# Nanobody contacts on the strands and helix of an HMA domain

The target was an HMA (heavy-metal-associated) domain-containing protein from the Microgenomates group, and the sequence shown may be only one domain of it. The binding site spanned several β-strands, a neighbouring helix and nearby loops. The binder was a nanobody.

Target sequence: MKTGRAEAEGADAEANSMSEPHIQTVRISGITCGACVRLITRKLSQMEEVDAVVSVDLNGLVHAAVNKTCTEEDFEQALTGTLYTVESIQ

Starting nanobody: QVQLQESGGGLVQAGGSLRVSCAASGRTSDDYNWAWFRQAPGKEREFLAAMIRGDRAVYGDSVRGRFTISRDYAKNSVDLQLDGLRPEDTAVYYCAASGPSNKVLLRDNLDYWGQGTQVTVSS

In silico complex, binder last:
Amino acid sequence: MKTGRAEAEGADAEANSMSEPHIQTVRISGITCGACVRLITRKLSQMEEVDAVVSVDLNGLVHAAVNKTCTEEDFEQALTGTLYTVESIQ
Amino acid sequence: QVQLQESGGGLVQAGGSLRVSCAASGRTSDDYNWAWFRQAPGKEREFLAAMIRGDRAVYGDSVRGRFTISRDYAKNSVDLQLDGLRPEDTAVYYCAASGPSNKVLLRDNLDYWGQGTQVTVSS
């Protein structure tokens, strides 16, 4: 098999987790209304790591374009003072 | 104000490719945000790709690896190359834009929209 994944297999995979433009998908509990969406979106858009919020769906999935990978704790910290919590990052 | 016009839609067989283009006129800047969405009959409008502040391309999970967004500064257009097309990609494809200070690129927060261009993928 001739793929880039095969050539990079078994080497510094963890060391190659550099920041790059990408989307993280964050599931947030409690997104049930437009006001919820506006508050959550505003809080997440204020994160320095977030370039933009690009979608929010009815299942509580938020798609954030980030300039570096964020942890659940990073997203939870952005939601401090709200009733919303991060369930997972997909 | 900005006016957007999509073009390049059409009928293509599964596995084929198509390039849709979004021409912008009016006052834009090099750091405008651009996005492509699509809407199939009976479904909600789906995010496909964005060019954030004219610079960073990001893609929705359903199209990553198959679609490529690019900017043509000379034509003041944002193009979406559609490769590996499937019948479920059949939809109206919409271009949208907003100024660079907007960090919320949701359907309801994008200021300008094109009329859409139909892409039909036959099985």

Nothing here was measured: the structures were predicted, and every effect on binding was judged from a computed assessment of the interface. Residues are numbered sequentially along each chain, not by an antibody scheme, and all changes were made in the nanobody.

In the starting model, CDR3 lay along a target strand, with K103 and L105 making backbone hydrogen bonds to target V53. K103 also hydrogen-bonded to the backbone of target S45 and V50, while V104 touched target T41 and L106 covered target V54 to V56. In CDR2, R53 and R56 formed salt bridges with target D51, and V58 rested against target I23 and A65. Framework residue F47 met target I23 and V54.

## CDR2 and the strand-pairing segment of CDR3

The first variant changed I to L at position 52, S to I at position 98 and V to T at position 104, and it outperformed the starting design in silico. L52 kept the contact with target D51, position 98 had no consistent target contact before or after, and T104 only grazed the T41 that valine had rested on. Nanobody V58 also gained a contact with target P21. These small shifts did not clearly explain the gain. All three changes were carried forward.

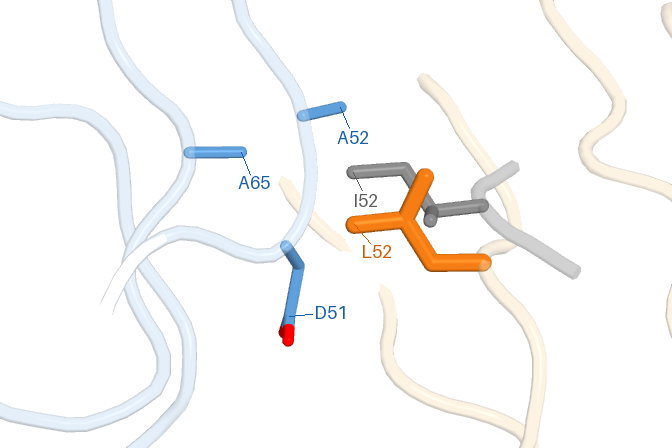
I to L at position 52 beside target D51, A52 and A65, with the old side chain in gray, the new one in orange and target residues in blue. Here and below, any dashes link polar atoms that lie close in one sampled model; some don't hold up in repeat predictions, and the text doesn't count them.

Changing L to V at position 105 and L to R at position 106 made predicted binding much weaker than in the best design so far. The leucines had lain against target A52 and V54, and T41 and S55, respectively, and without them no reliable binding arrangement emerged. Shortening one nonpolar side chain and charging the other may have loosened CDR3 from the strand.

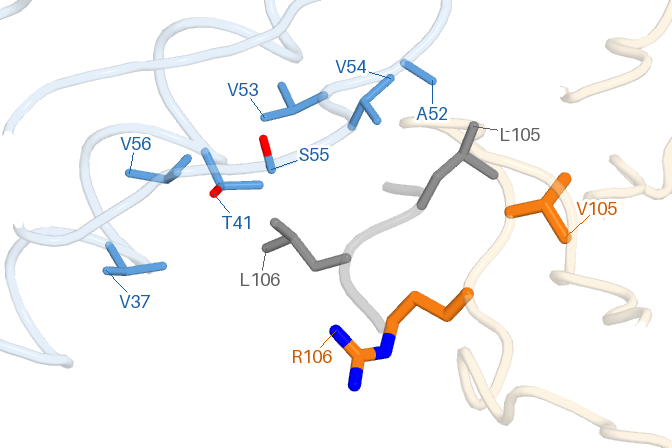
L to V at position 105 and L to R at position 106, overlaid on the earlier pose near target T41 and A52 to V56.

With L to I at position 52, V to Y at position 58 and K to M at position 103, predicted affinity decreased. I52 still touched target D51, and Y58 broadened its contacts and hydrogen-bonded to D51. M103, however, barely reached the target, whereas lysine had hydrogen-bonded to the backbone of target S45, M47 and V50. Methionine has no amino group to offer backbone carbonyls, a loss that plausibly outweighed the tyrosine's new contacts.

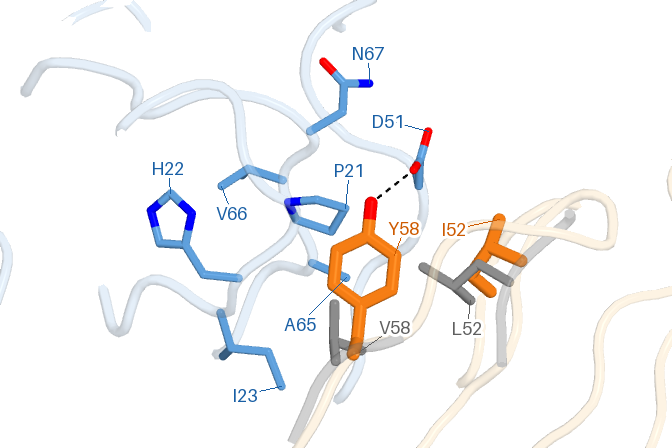
V to Y at position 58 and L to I at position 52, with target P21 to I23, D51 and A65 to N67.

A variant with L to P at position 105 and L to R at position 106 was strongly disfavored by the calculation. The nanobody adopted a different pose, with P105 against target R42 and R106 skimming target R38. Proline lacks a backbone NH, so it probably could not sustain the pairing that L105 had made with target V53.

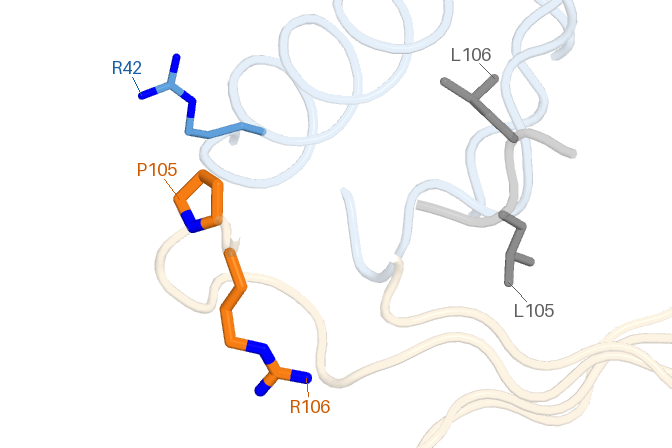
L to P at position 105 and L to R at position 106 near target R42, with the earlier binder overlaid on the new pose.

The next variant combined L to F at position 52, A to V at position 57 and L to D at position 106, and the modelled interaction got weaker. F52 extended its contacts from target D51 to A52 and A65, and position 57 still only brushed target P21. D106 lost leucine's contacts with target T41 and S55, perhaps because aspartate was too short and polar to fill that space.

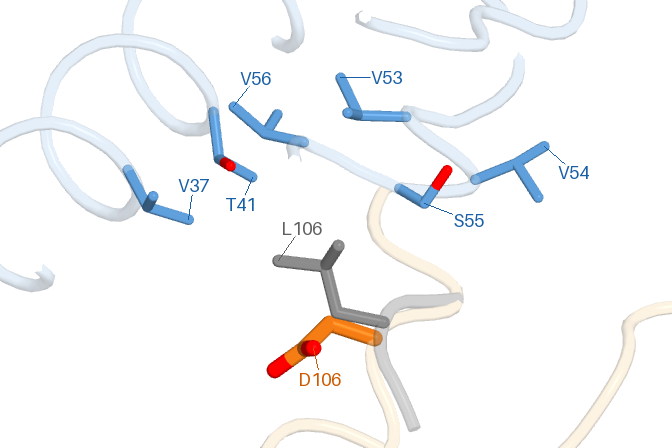
L to D at position 106, with target V37, T41 and V53 to V56.

## The CDR2 flank and the helix side of CDR3

Predicted affinity fell sharply with R to Y at position 56 and V to Q at position 58. The complex could no longer be placed with confidence. Tyrosine could not reproduce the salt bridge from R56 to target D51, and glutamine put a polar amide where valine had fitted against target P21, H22, I23 and A65. Either could have contributed.

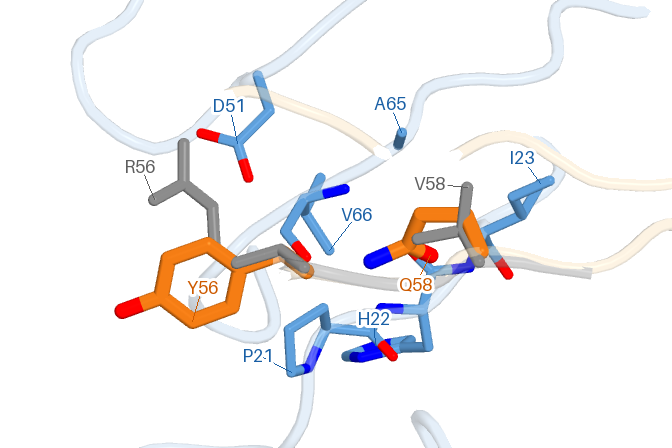
R to Y at position 56 and V to Q at position 58, overlaid on the earlier pose near target P21 to I23, D51 and A65.

Changing R to F at position 56, T to F at position 104 and L to I at position 106 also gave much weaker predicted binding. No dependable pose was found. The charge facing target D51 was again gone, and a large ring replaced a small threonine close to target T41 and V53, where it may have crowded the interface.

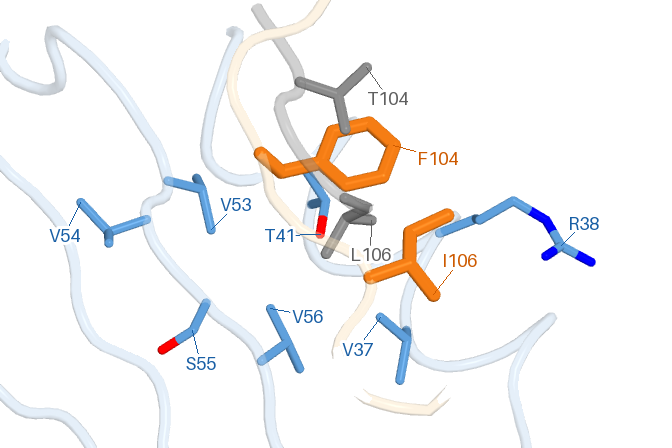
T to F at position 104 and L to I at position 106, with target V37, R38, T41 and V53 to V56.

The variant with A to F at position 57 and L to I at position 106 underperformed by a wide margin in silico. Its binding mode was uncertain. A57 had only grazed target P21, so the old contacts explained little. The ring may have disturbed CDR2, or β-branched isoleucine may have fitted less well than leucine against target T41 and S55.

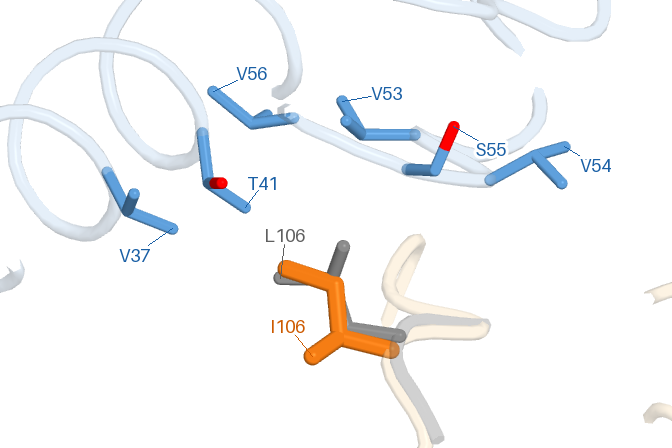
L to I at position 106, overlaid on the earlier pose near target T41 and V53 to V56.

With A to Y at position 57 and V to M at position 58, the modelled interaction became far weaker. The prediction did not settle on a pose. Both side chains had grown beside target P21, which suggested crowding, although the earlier Y58 had shown that a larger residue at position 58 could be accommodated.

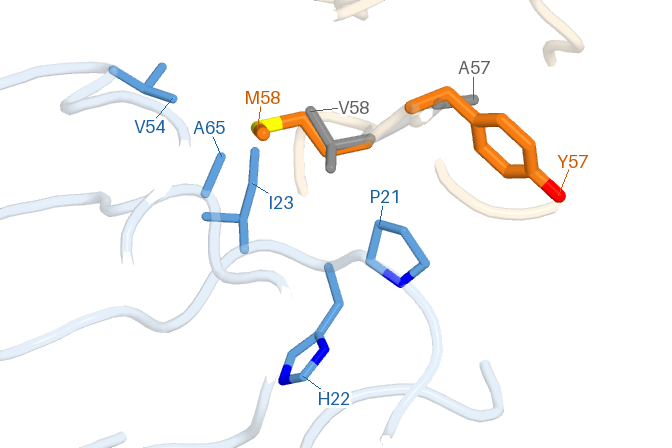
A to Y at position 57 and V to M at position 58, overlaid on the earlier pose near target P21 to I23 and A65.

The calculation strongly disfavored L to R at position 52, Y to V at position 59 and T to S at position 104. Only L52 had made a firm target contact, with D51. Arginine there might have been expected to pair with the aspartate, but no convincing complex formed. One possible reason was that D51 already had nanobody R56 and K103 beside it, leaving little use for more positive charge.

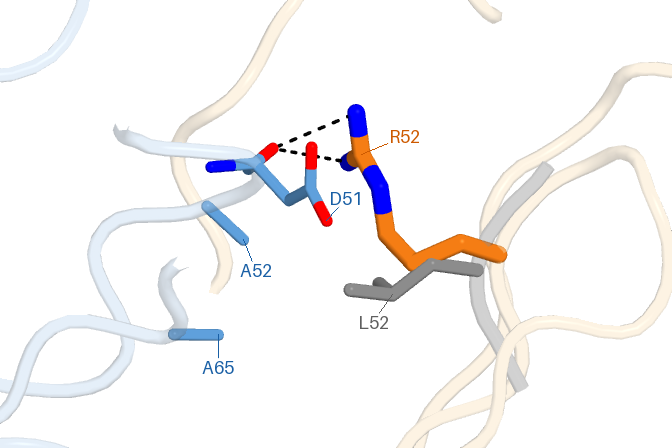
L to R at position 52, with target D51, A52 and A65.

Changing R to Y at position 56 and L to M at position 106 greatly decreased predicted affinity. The pose was again unresolved. Methionine kept the nonpolar character of the leucine facing target T41 and S55, so the lost salt bridge to target D51 seemed the likelier cause, though it was not tested alone.

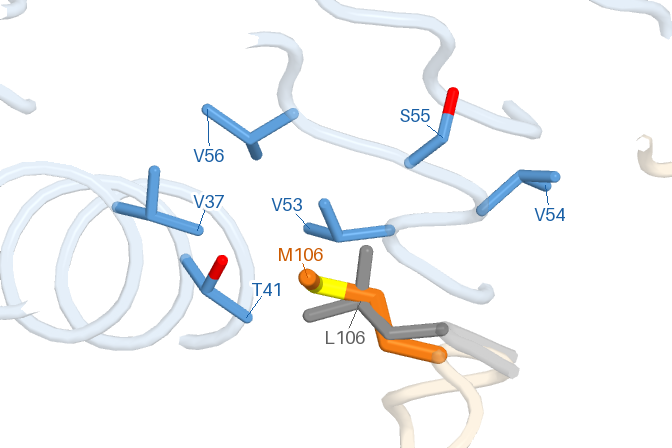
L to M at position 106, with target V37, T41 and V53 to V56.

## CDR3 along the strand edge

Predicted binding was much weaker with L to M at position 52 and L to K at position 105. The nanobody had no well-defined placement. L52 had touched target D51, and L105 had covered target A52 and V54. Lysine would have brought a charge onto that nonpolar pair, probably at a cost in lost hydration.

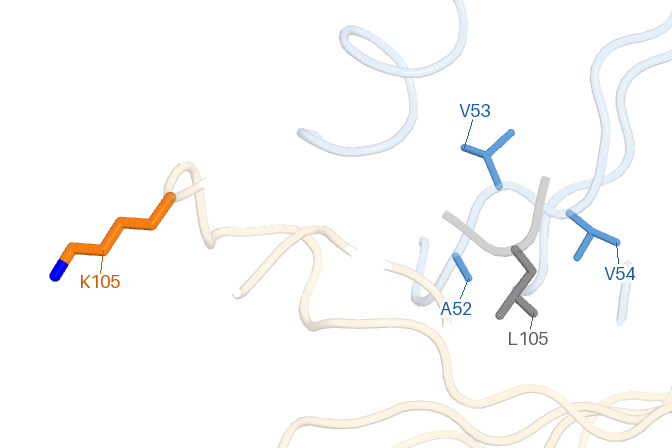
L to K at position 105, overlaid on the earlier pose near target A52, V53 and V54.

A variant with K to G at position 103 and L to M at position 110 fell far behind the best design so far in silico. It gave no trustworthy pose. L110 had made no regular target contact, whereas K103 had reached the backbone of target S45, M47 and V50. Glycine removed that side chain and probably made the segment paired with target V53 more flexible.

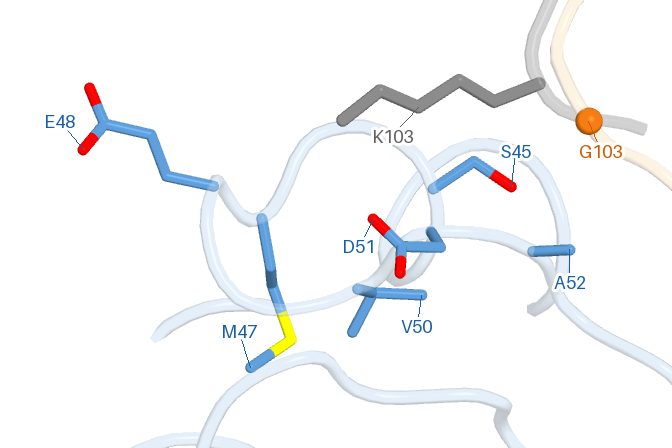
K to G at position 103, with target S45, M47, E48 and V50 to A52.

The modelled interaction weakened greatly with R to K at position 56, Y to N at position 59 and L to K at position 106. No clear binding mode remained. Lysine kept the charge at position 56, but may not have matched arginine's geometry against target P21 and D51. Y59 had scarcely met target I23. At position 106, a positive charge may have been unwelcome near target R38.

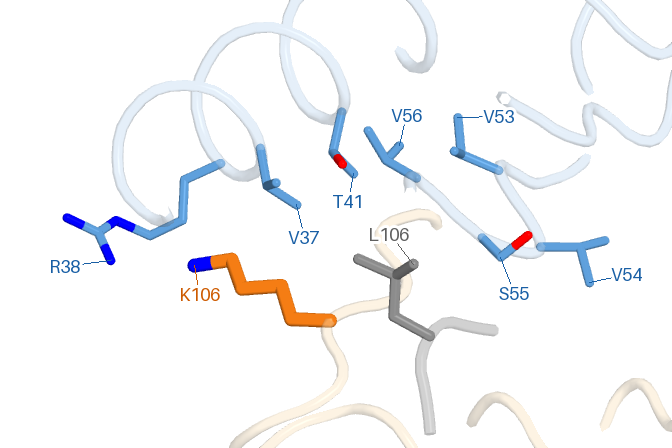
L to K at position 106, with target V37, R38, T41 and V53 to V56.

## CDR1 and the neighbouring loops

Changing N to Y at position 33 and N to R at position 102 increased predicted affinity. Neither asparagine had consistently touched the target. Y33, in CDR1, now lay against target D51 and A52 and hydrogen-bonded to the D51 backbone, while R102 only brushed target S45. Nanobody L106 also shifted from target T41 toward V53 and V54. Tyrosine's reach, ring and hydroxyl offered the most plausible explanation, though it was not isolated. Both changes were kept.

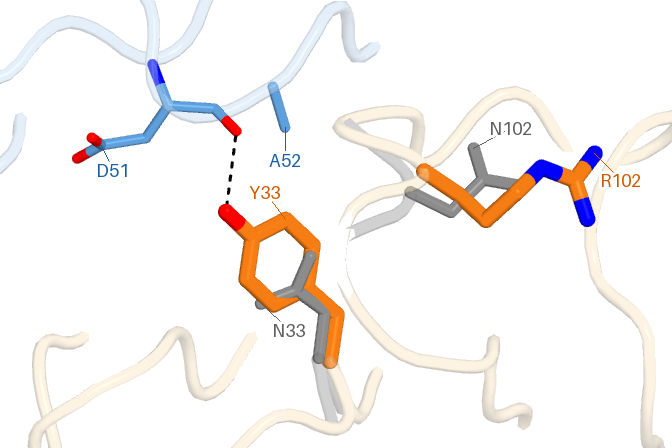
N to Y at position 33 and N to R at position 102, with target D51 and A52.

On that background, P to A at position 100, L to E at position 106 and L to M at position 110 made predicted binding much stronger. L106 had lain along target V53 to S55. E106 kept the V53 contact and hydrogen-bonded to T41 on the helix, and nanobody T104 gained a hydrogen bond to the V53 backbone. Glutamate apparently spanned a gap that the shorter aspartate had not. Positions 100 and 110 stayed clear of the target, but may have helped by reshaping CDR3. This variant became the best design so far.

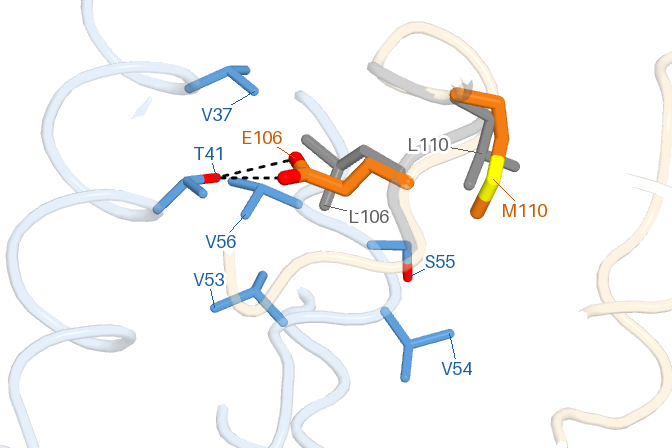
L to E at position 106 and L to M at position 110, with target V37, T41 and V53 to V56.

Next came Y to A at position 33, V to T at position 58 and E to K at position 106, which the calculation heavily disfavored. The pose became uncertain. Alanine removed the ring against target D51 and A52, threonine added polarity beside target P21 and A65, and lysine reversed the charge facing target T41. Their effects could not be separated.

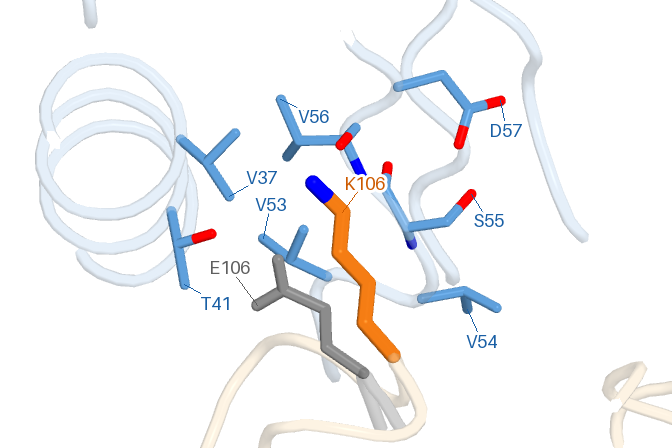
E to K at position 106, overlaid on the earlier pose near target V37, T41 and V53 to D57.

With Y to F at position 33, L to P at position 52 and R to P at position 56, predicted affinity dropped steeply. No reliable complex was obtained. All three original residues had touched target D51, and the changes removed both the hydroxyl and the positive charge directed at it. The prolines may also have distorted CDR2.

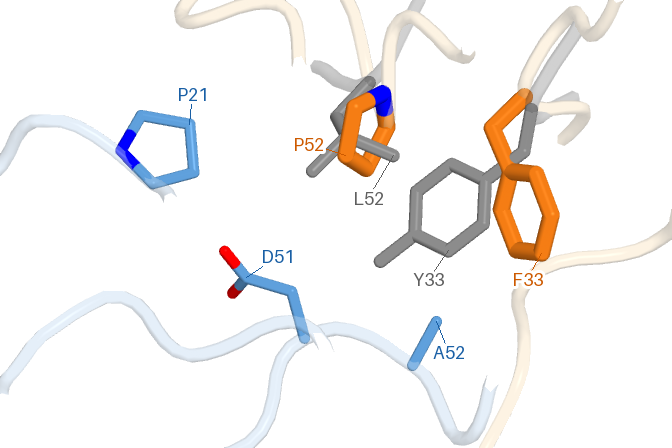
Y to F at position 33 and L to P at position 52, overlaid on the earlier pose near target P21, D51 and A52.

A variant with K to H at position 103, L to V at position 105 and E to D at position 106 underperformed greatly in silico. Backbone pairing with target V53 survived. H103, however, hydrogen-bonded to the backbone of target D51 instead of S45, M47 and V50, while V105 lost target A52 and D106 lost target T41. Each side chain was shorter than before, suggesting that strand pairing needed the support of side chains with enough reach.

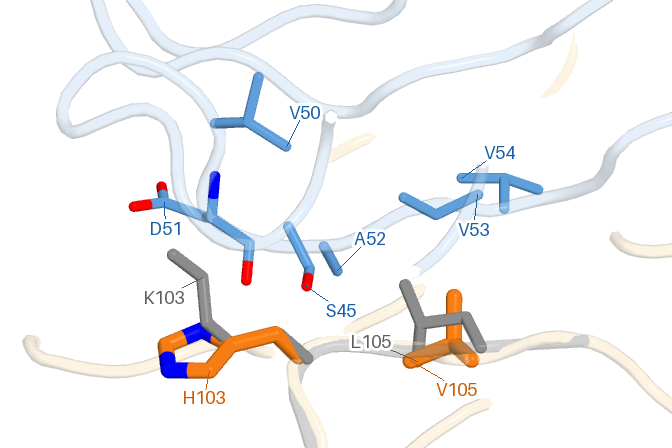
K to H at position 103 and L to V at position 105 near target S45 and V50 to V54, with the earlier binder overlaid on the new pose.

## What the predictions favor at this site

The best design overall was the variant that introduced A100, E106 and M110, and it also carried Y33, L52, I98, R102 and T104. Its interface was confidently modelled, and its predicted binding was much stronger than that of the starting nanobody.

Final nanobody: QVQLQESGGGLVQAGGSLRVSCAASGRTSDDYYWAWFRQAPGKEREFLAAMLRGDRAVYGDSVRGRFTISRDYAKNSVDLQLDGLRPEDTAVYYCAAIGASRKTLERDNMDYWGQGTQVTVSS

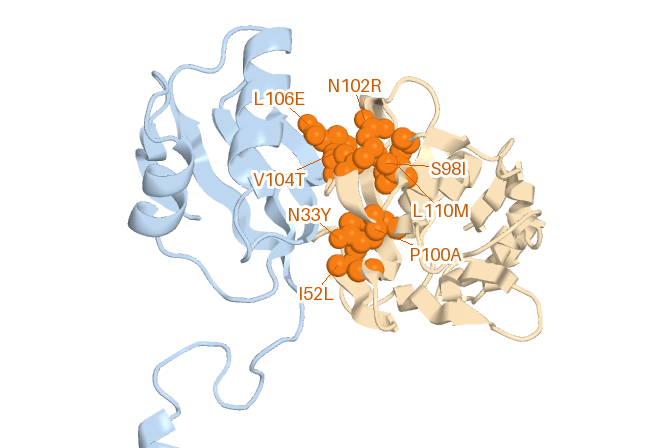
The whole final complex, with the target in pale blue, the nanobody in pale orange and side chains that differ from the start as orange spheres.

Because every variant combined changes, the preferences at single positions remain inferences. The predictions favored a CDR3 paired with the backbone of target V53 through positions 103 and 105. Around that pairing, they favored lysine at 103 to reach the target backbone at S45, M47 and V50, a small hydrogen-bonding threonine at 104, leucine at 105 over target A52 and V54, and glutamate at 106 to reach target T41.

Around target D51, they favored tyrosine at 33, leucine at 52 and arginine at 56 for the salt bridge. Compact, nonpolar V58 suited target P21, H22 and A65, while framework F47 covered target V54.

The calculations disfavored variants that replaced K103 or R56, enlarged A57, put a shorter, charged or proline residue at 105, or placed aspartate or a positive charge at 106. Overall, they favored an intact strand pairing flanked by side chains long enough, and of the right polarity, to meet their partners.